Designing a helical minibinder against a type III secretion apparatus protein

A helical surface offers a binder little to enclose, so side chains must fit along it while accommodating both nonpolar and charged neighbours. The target, a type III secretion system apparatus protein from Enterobacterales, poses this problem with a stretch of phenylalanines, leucines and small alanines interspersed with arginine, lysine, glutamine and glutamate. All structures and binding outcomes described here come from computation, and none has been measured.

Target sequence: MIKNLLSLTERRLERIKQQQQMLRRSLQALQQQQHDIRTRIQVLETQSSLYDQAAELTREAFFERQRHKAALLAEIARQLYDLENILAEQITLEKKQRQMQCQLRETNNRYEKFRTYLKRESNRRRLNRELQQQHEIEELSTYGGDKAGSQ

Starting binder sequence: SVIASLKKILRKIVAYYGGLLAAADDDDERRELRRELREALRFVFSVLSKALRRSRRRRRRRRRR

In silico complex, binder last:
Amino acid sequence: MIKNLLSLTERRLERIKQQQQMLRRSLQALQQQQHDIRTRIQVLETQSSLYDQAAELTREAFFERQRHKAALLAEIARQLYDLENILAEQITLEKKQRQMQCQLRETNNRYEKFRTYLKRESNRRRLNRELQQQHEIEELSTYGGDKAGSQ
Amino acid sequence: SVIASLKKILRKIVAYYGGLLAAADDDDERRELRRELREALRFVFSVLSKALRRSRRRRRRRRRR
Repeated sequence: MIKNLLSLTERRLERIKQQQQMLRRSLQALQQQQHDIRTRIQVLETQSSLYDQAAELTREAFFERQRHKAALLAEIARQLYDLENILAEQITLEKKQRQMQCQLRETNNRYEKFRTYLKRESNRRRLNRELQQQHEIEELSTYGGDKAGSQ
Repeated sequence: SVIASLKKILRKIVAYYGGLLAAADDDDERRELRRELREALRFVFSVLSKALRRSRRRRRRRRRR
């Protein structure tokens, strides 16, 4: 009965550890994606700032400059939207990570309780066998053979 | 911010074409300038509208957490 519970608890610990490893990899990937997006935004902002310089332009060049700047800002807005999605997912995964740490701790405590119980039960049965053997030896020494046989 | 920068672009376009319209003496030239202004504003306003919708969605998500 308890041996089956120990085995079940051991398998649960392994599953939790595997899930933690996958979650850690996912968080690392999100952190890398966040870095890449922030870097791209910095590049886009720098490119956009080049169009802030005063210049005498033809009407056609002025229109093209404003169009290109607006397109860069549209891309920045898209990147900011994606960044917000990544940050939201990171918060969700971080909550799950904390929950899994609690589950691991609780499951490990149960595992140790079952293991300790089985160890104590095994030791008690061994001691009972040793006491019975000692009693049997003492009976043989008293009735069936004094030391004349040997030592 | 992106929204503030887009608003600056809109003001810059209006100011640029406003100056050209004030200096124009020919009705055909003024008509062409107004057409160009409408086209430029339509493009940038479209980008601004998308950015405003994305900003409202981000604020709603933050409050719901």

The binder has 65 residues and lays two helices along the site. Its first helix runs from the target's Ile76 and Leu73 toward Phe62 and Arg59, and its second returns past the target's Phe63 and Ala74 to Tyr81 and Glu84. Each trial changes the working design, the best binder found up to that point, and is judged against it.

Trial 1 changes valine 2 to isoleucine and isoleucine 9 to leucine, which is predicted to make the interaction much stronger. In the first helix, position 2 keeps the target's Ile76 and trades Leu73 for Ala77, while position 9 adds the target's Gln66 to Lys69 and Ala70. The binder's Lys12 also settles against the target's Phe62 and Gln66. Isoleucine offers more nonpolar surface than valine, and leucine suits a helix better than isoleucine, so either change could contribute. Both are carried forward.

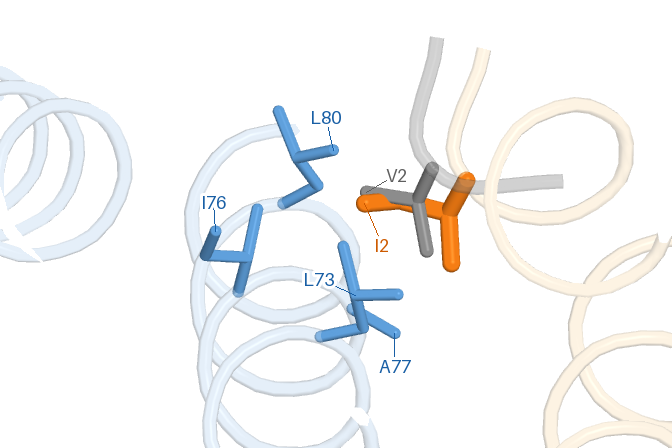
Valine 2 to isoleucine near the target's Leu73, Ile76 and Ala77, with the old side chain gray, the new one orange and target residues blue. Throughout, dashed lines are the polar contacts of just the one model drawn; the text counts only contacts that most of the models share.

Trial 2 changes serine 5 to leucine, tyrosine 16 to phenylalanine and arginine 54 to phenylalanine. Should these be adopted, the target is expected to be held far more weakly. The original residues meet the target's Leu73, Phe62 and the Arg78–Tyr81 pair, respectively. Each replacement is less polar, but the variant has no reliable modelled placement, so the contacts cannot explain the loss.

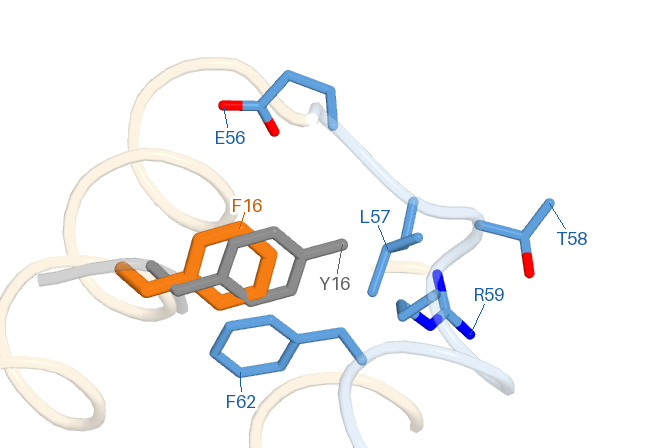
Tyrosine 16 to phenylalanine near the target's Arg59 and Phe62, with the variant laid onto the earlier pose.

Trial 3 changes leucine 9 to phenylalanine and phenylalanine 43 to leucine, and the variant is predicted to bind much worse. In the working design these residues approach the target's Ala70 from opposite helices, with Phe43 also against the target's Arg67. Moving the ring across may spoil that fit, although no dependable structure emerges to show it.

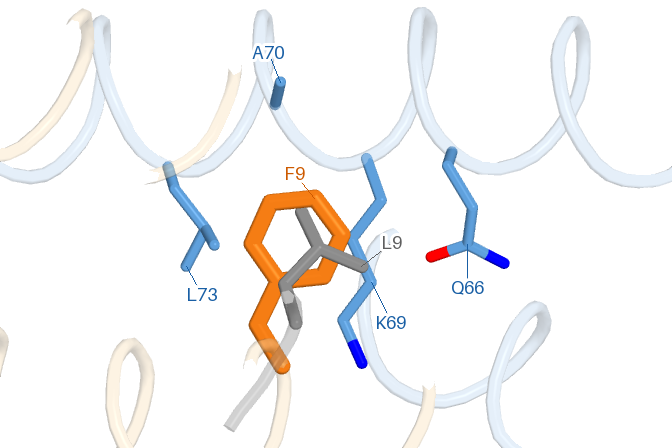
Leucine 9 to phenylalanine beside the target's Gln66, Lys69, Ala70 and Leu73.

Trial 4 changes tyrosine 17 to leucine, arginine 54 to glutamine and arginine 58 to lysine, a set predicted to reduce affinity sharply. The binder's Tyr17 rests on the target's Phe62, Arg54 lies near the like charge of the target's Arg78, and Arg58 forms a salt bridge with the target's Glu84. Glutamine removes a possible repulsion and lysine preserves a charge, yet the variant's position is uncertain and the cause remains unresolved.

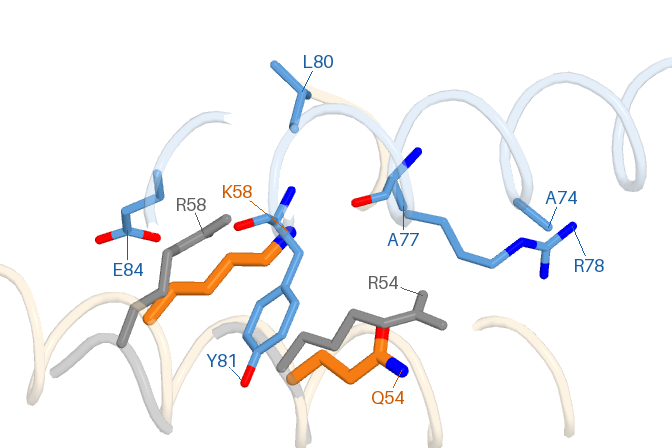
Arginine 54 to glutamine and arginine 58 to lysine near the target's Arg78, Tyr81 and Glu84, with the variant laid onto the earlier pose.

Trial 5 changes only arginine 54 to phenylalanine, under which the modelled interface becomes weaker. The ring, in the second helix, keeps the target's Arg78 and Tyr81, adds Ala77 and removes the pairing of like charges. Elsewhere, the binder's Val47 gains the target's Ala70 and its Lys12 loses the target's Gln66. The local contacts look favorable and do not account for the result.

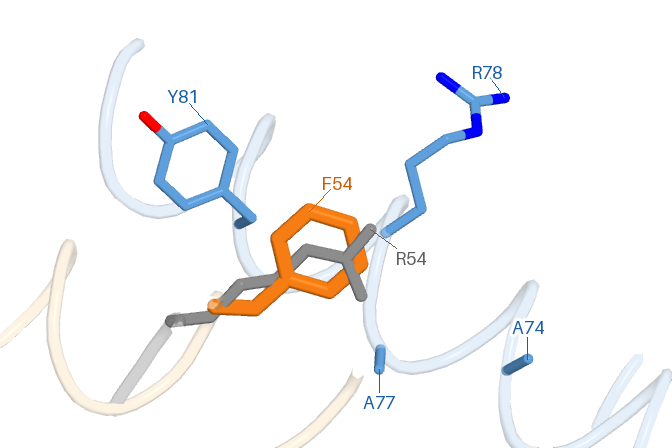
Arginine 54 to phenylalanine among the target's Ala77, Arg78 and Tyr81.

Trial 6 changes phenylalanine 43 to glutamate, arginine 58 to histidine and arginine 65 to leucine, with a large predicted decrease in binding. No trustworthy complex results. Glutamate puts a charge where a ring covered the target's Arg67 and Ala70, and histidine, mostly neutral, is a poor substitute in the salt bridge to the target's Glu84. Either could be costly, whereas the binder's terminal Arg65 only grazes the target's Ala88.

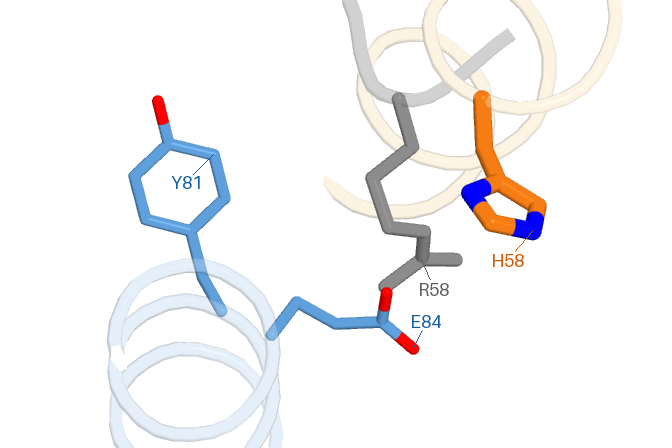
Arginine 58 to histidine beside the target's Tyr81 and Glu84.

Trial 7 changes phenylalanine 43 to methionine and valine 47 to asparagine, making the computed interaction far weaker. These positions, a helical turn apart, cover the target's Arg67, Ala70 and Ala74. Methionine lacks the ring's flat face, and asparagine is short, polar and poorly suited to helices. Both are plausible liabilities, but the variant cannot be placed with confidence.

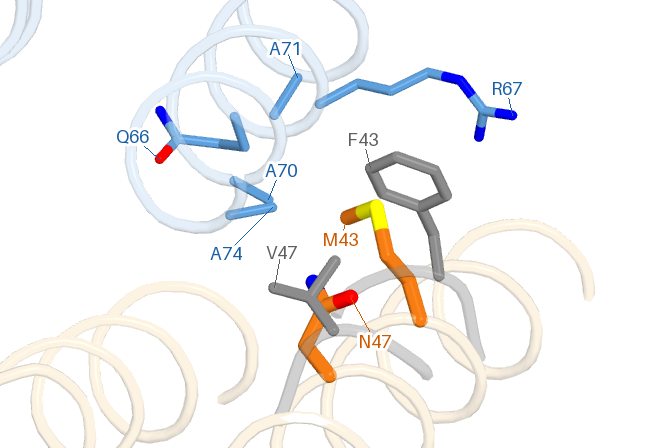
Phenylalanine 43 to methionine and valine 47 to asparagine near the target's Arg67, Ala70 and Ala74, with the variant laid onto the earlier pose.

Trial 8 changes alanine 40 to leucine, and the target is expected to be held more tightly. From the second helix, alanine reaches only the target's Phe63, whereas leucine also meets Gln66 and Arg67. It probably fills spare room against the ring and the hydrocarbon stems of those polar residues. The binder's Tyr16 and Glu36 gain the target's Arg59 and Phe63, respectively, though its Arg62 loses a salt bridge to the target's Glu84. Leu40 joins the working design.

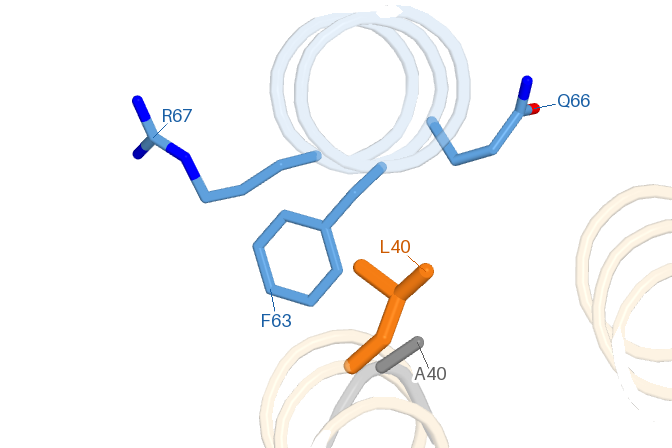
Alanine 40 to leucine against the target's Phe63, Gln66 and Arg67.

Trial 9 changes glutamate 36 to phenylalanine, leucine 40 to tryptophan and arginine 65 to proline, and predicted binding is much worse. The binder gives up the acid that pairs with the target's Arg59 and places bulky rings at both positions 36 and 40, next to the target's Phe63. Crowding and lost charge pairing are reasonable suspects, without a reliable pose to distinguish them.

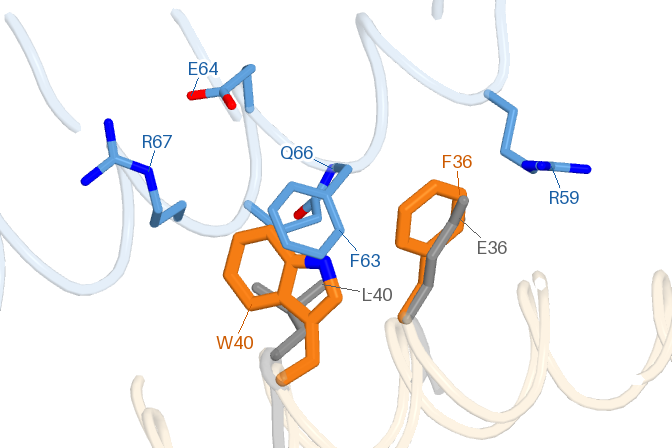
Leucine 40 to tryptophan and glutamate 36 to phenylalanine near the target's Arg59, Phe63 and Arg67, with the variant laid onto the earlier pose.

Trial 10 changes leucine 6 to isoleucine, tyrosine 16 to phenylalanine and arginine 54 to alanine, which together greatly reduce predicted affinity. The binder adopts a different pose. Position 16 moves from the target's Arg59 and Phe62 to Gln66, Lys69, Ala70 and Leu73. Positions 6 and 54 lose their packing on the target's Leu73 and Tyr81 and merely brush Leu80 and Glu84. No single change can be blamed for the shift.

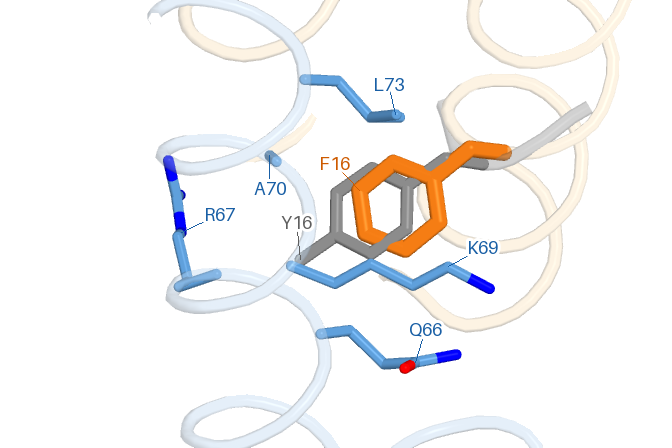
Tyrosine 16 to phenylalanine near the target's Gln66, Lys69, Ala70 and Leu73, with the old binder laid onto the new pose.

Trial 11 changes arginine 61 to leucine, leaving the modelled interface about as strong as before. Arginine, late in the second helix, forms a hydrogen bond with the target's Asn85, while leucine makes no consistent contact. That bond seems to contribute little, perhaps because water competes for it. The working design keeps the arginine.

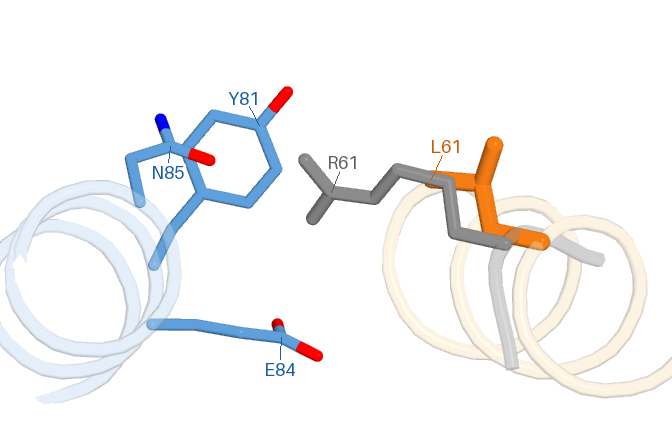
Arginine 61 to leucine near the target's Tyr81, Glu84 and Asn85.

Trial 12 changes tyrosine 17 to isoleucine, and computed binding falls steeply. Tyrosine lies against the target's Phe62, while the variant finds no convincing placement. This isolated change suggests that nonpolar character is not enough here and that the ring's shape, reach or hydroxyl matters. The leucine in trial 4 is consistent with that reading.

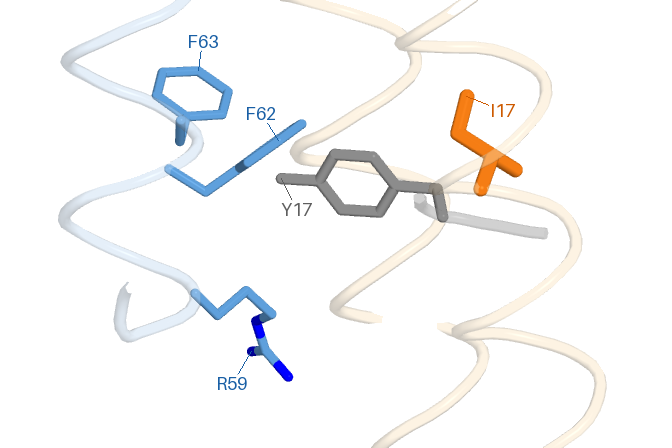
Tyrosine 17 to isoleucine near the target's Arg59, Phe62 and Phe63, with the variant laid onto the earlier pose.

Trial 13 changes leucine 9 to tryptophan, which weakens the predicted interaction. Tryptophan retains the target's Gln66, Lys69 and Ala70, adds Leu73 and forms a hydrogen bond to Gln66. However, the binder's Ser5 and Leu6 lose the target's Leu73, and its Ile2 loses Ala77. The large ring may wedge the start of the first helix away, a cost that new contacts from the binder's Leu48 and Ser55 apparently do not repay.

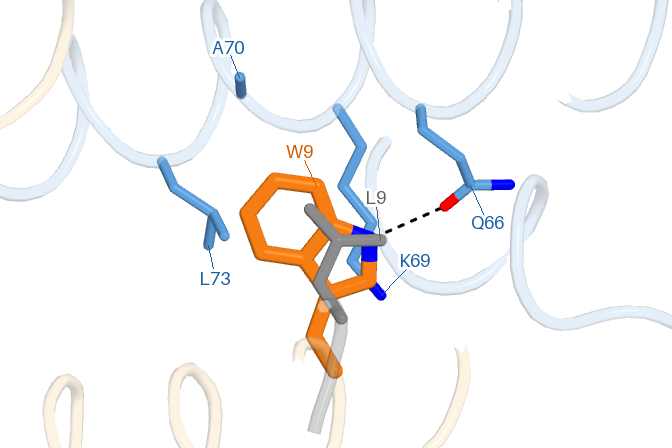
Leucine 9 to tryptophan against the target's Gln66, Lys69, Ala70 and Leu73.

Trial 14 changes tyrosine 16 to phenylalanine, glutamate 29 to arginine and glutamate 32 to lysine, and the expected hold on the target is far weaker. The pose shifts, taking position 16 from the target's Arg59 and Phe62 to Gln66 and Lys69. Both glutamates had only skirted the target's Arg59, but the new Arg29 and Lys32 sit near the like charges of the target's Arg59 and Arg67, respectively. Repulsion is plausible, although the missing hydroxyl, shared with trials 2 and 10, may also matter.

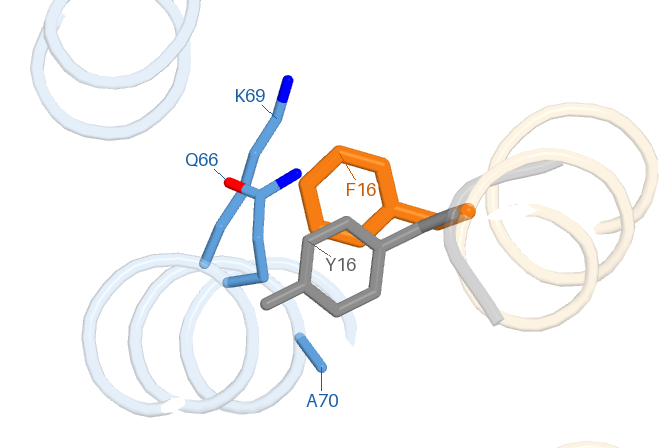
Tyrosine 16 to phenylalanine near the target's Gln66, Lys69 and Ala70, with the old binder laid onto the new pose.

Trial 15 changes valine 47 to glutamine, arginine 54 to phenylalanine and arginine 61 to leucine, and the variant is predicted to bind better. Gln47 extends from the target's Ala74 to Ala70 and Ala71. Phe54 covers the target's Ala77, Arg78 and Tyr81, and Leu61 now rests on Tyr81, Glu84 and Asn85. Tried alone, Phe54 was unfavorable in an earlier design and Leu61 was neutral. The gain may come from glutamine's reach or from a joint reseating of the second helix, but glutamine is never tested alone. All three changes are kept.

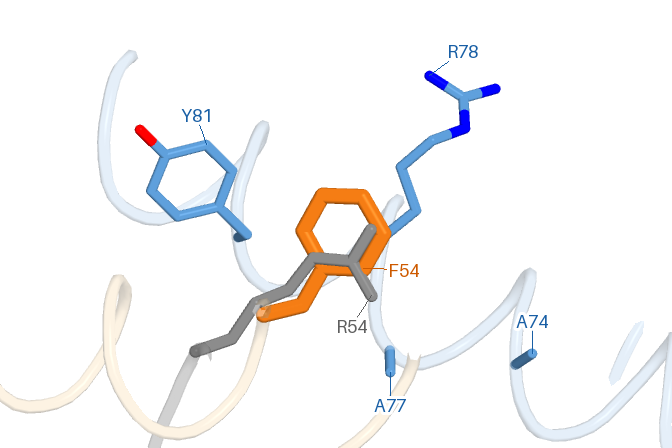
Arginine 54 to phenylalanine beside the target's Ala74, Ala77, Arg78 and Tyr81.

Trial 16 changes tyrosine 16 to tryptophan and glutamine 47 to aspartate, a pair modelled as strongly reducing affinity. Trp16 keeps the target's Phe62 but loses Arg59. Asp47 makes only marginal contact where glutamine packed, and the binder's Phe54 loses the target's Ala77 and Tyr81. A short, charged side chain probably suits the alanine patch poorly, though tryptophan may share responsibility.

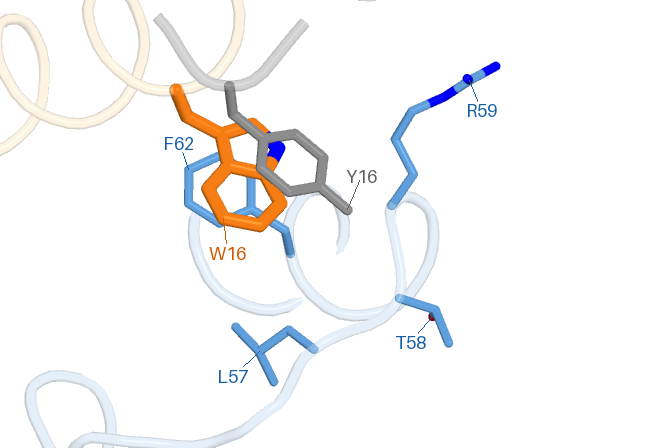
Tyrosine 16 to tryptophan near the target's Arg59 and Phe62.

Trial 17 changes isoleucine 13 to tyrosine and leucine 61 to arginine, under which the predicted interface becomes much weaker. Ile13 sits against the target's Gln66, and Leu61 against Tyr81, Glu84 and Asn85. The variant has no credible pose. Since earlier working designs tolerate Arg61, crowding by tyrosine is the likelier cause, but this remains an inference.

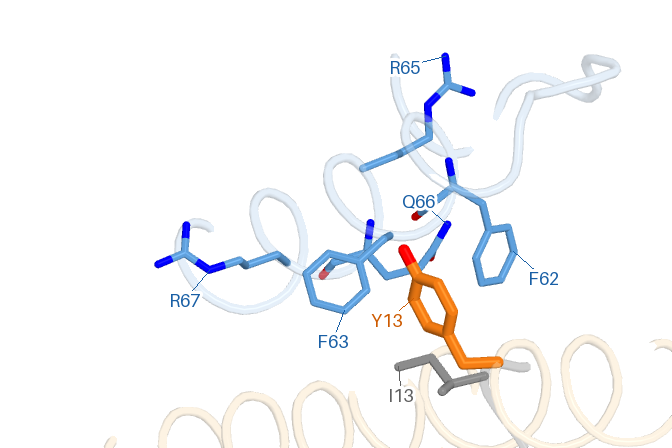
Isoleucine 13 to tyrosine near the target's Phe62, Phe63 and Gln66, with the variant laid onto the earlier pose.

Trial 18 changes isoleucine 13 to glycine, leucine 33 to valine and phenylalanine 54 to alanine, giving a large drop in computed binding. Each smaller residue is left with only glancing contact, and packing on the target's Gln66, Arg59 and Tyr81 recedes at the respective positions. The binder's Arg65 also loses a salt bridge to the target's Glu84. Lost surface is the simplest explanation, and glycine may additionally loosen the first helix.

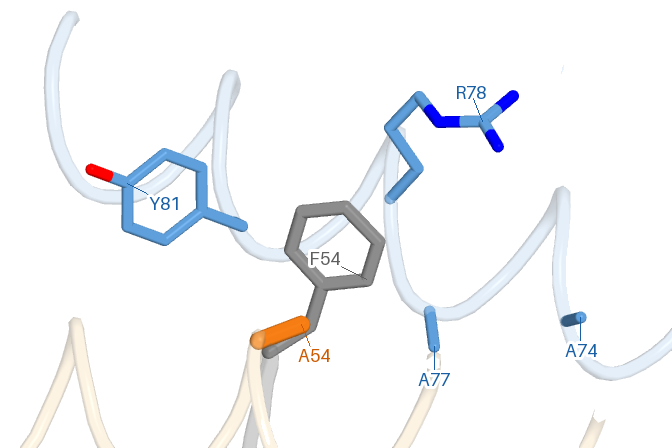
Phenylalanine 54 to alanine near the target's Ala77, Arg78 and Tyr81.

Trial 19 changes isoleucine 2 to tyrosine, making the predicted interaction neither appreciably stronger nor weaker. Tyrosine keeps the target's Leu73 and Ala77 and exchanges Ile76 for Leu80. The end of the helix seems to have room for a ring, which trades one nonpolar partner for another. Isoleucine stays.

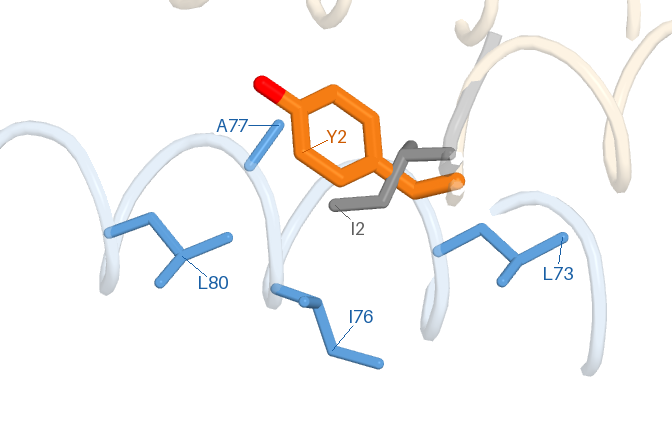
Isoleucine 2 to tyrosine among the target's Leu73, Ile76, Ala77 and Leu80.

The best design overall is that of trial 15, which differs from the start by Ile2, Leu9, Leu40, Gln47, Phe54 and Leu61. It is predicted to bind far better than the starting binder, and its interface is modelled with confidence.

Final binder sequence: SIIASLKKLLRKIVAYYGGLLAAADDDDERRELRRELRELLRFVFSQLSKALRFSRRRRRLRRRR

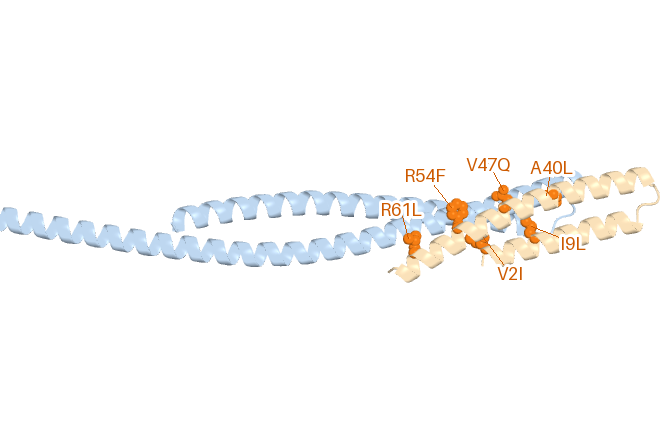
The whole final complex, with the target pale blue, the binder pale orange and side chains that differ from the start as orange spheres.

Along the first helix, the predictions favor medium aliphatic side chains at positions 2, 6, 9 and 13, covering the target from Gln66 to Ala77, and tyrosines at 16 and 17 beside the target's Phe62. The clearest single-change evidence supports Tyr17, Leu9 over tryptophan and, in the second helix, Leu40 against the target's Phe63, Gln66 and Arg67. Less directly, they favor keeping Phe43 on the target's Arg67, and taking Gln47, Phe54 and Leu61 as a set spanning the target's Ala70 to Asn85. Complementary charges flank this packing, with the binder's Glu36 at the target's Arg59 and its Arg58, Arg62 and Arg65 at the target's Glu84.

The predictions disfavor large rings at position 9 and an aliphatic residue at 17. With less certainty, since these changes come in groups, they also disfavor replacing Tyr16 or Phe43, greatly enlarging or shrinking Ile13, putting a short polar or acidic residue at 47, and adding positive charge near the target's Arg59 and Arg67.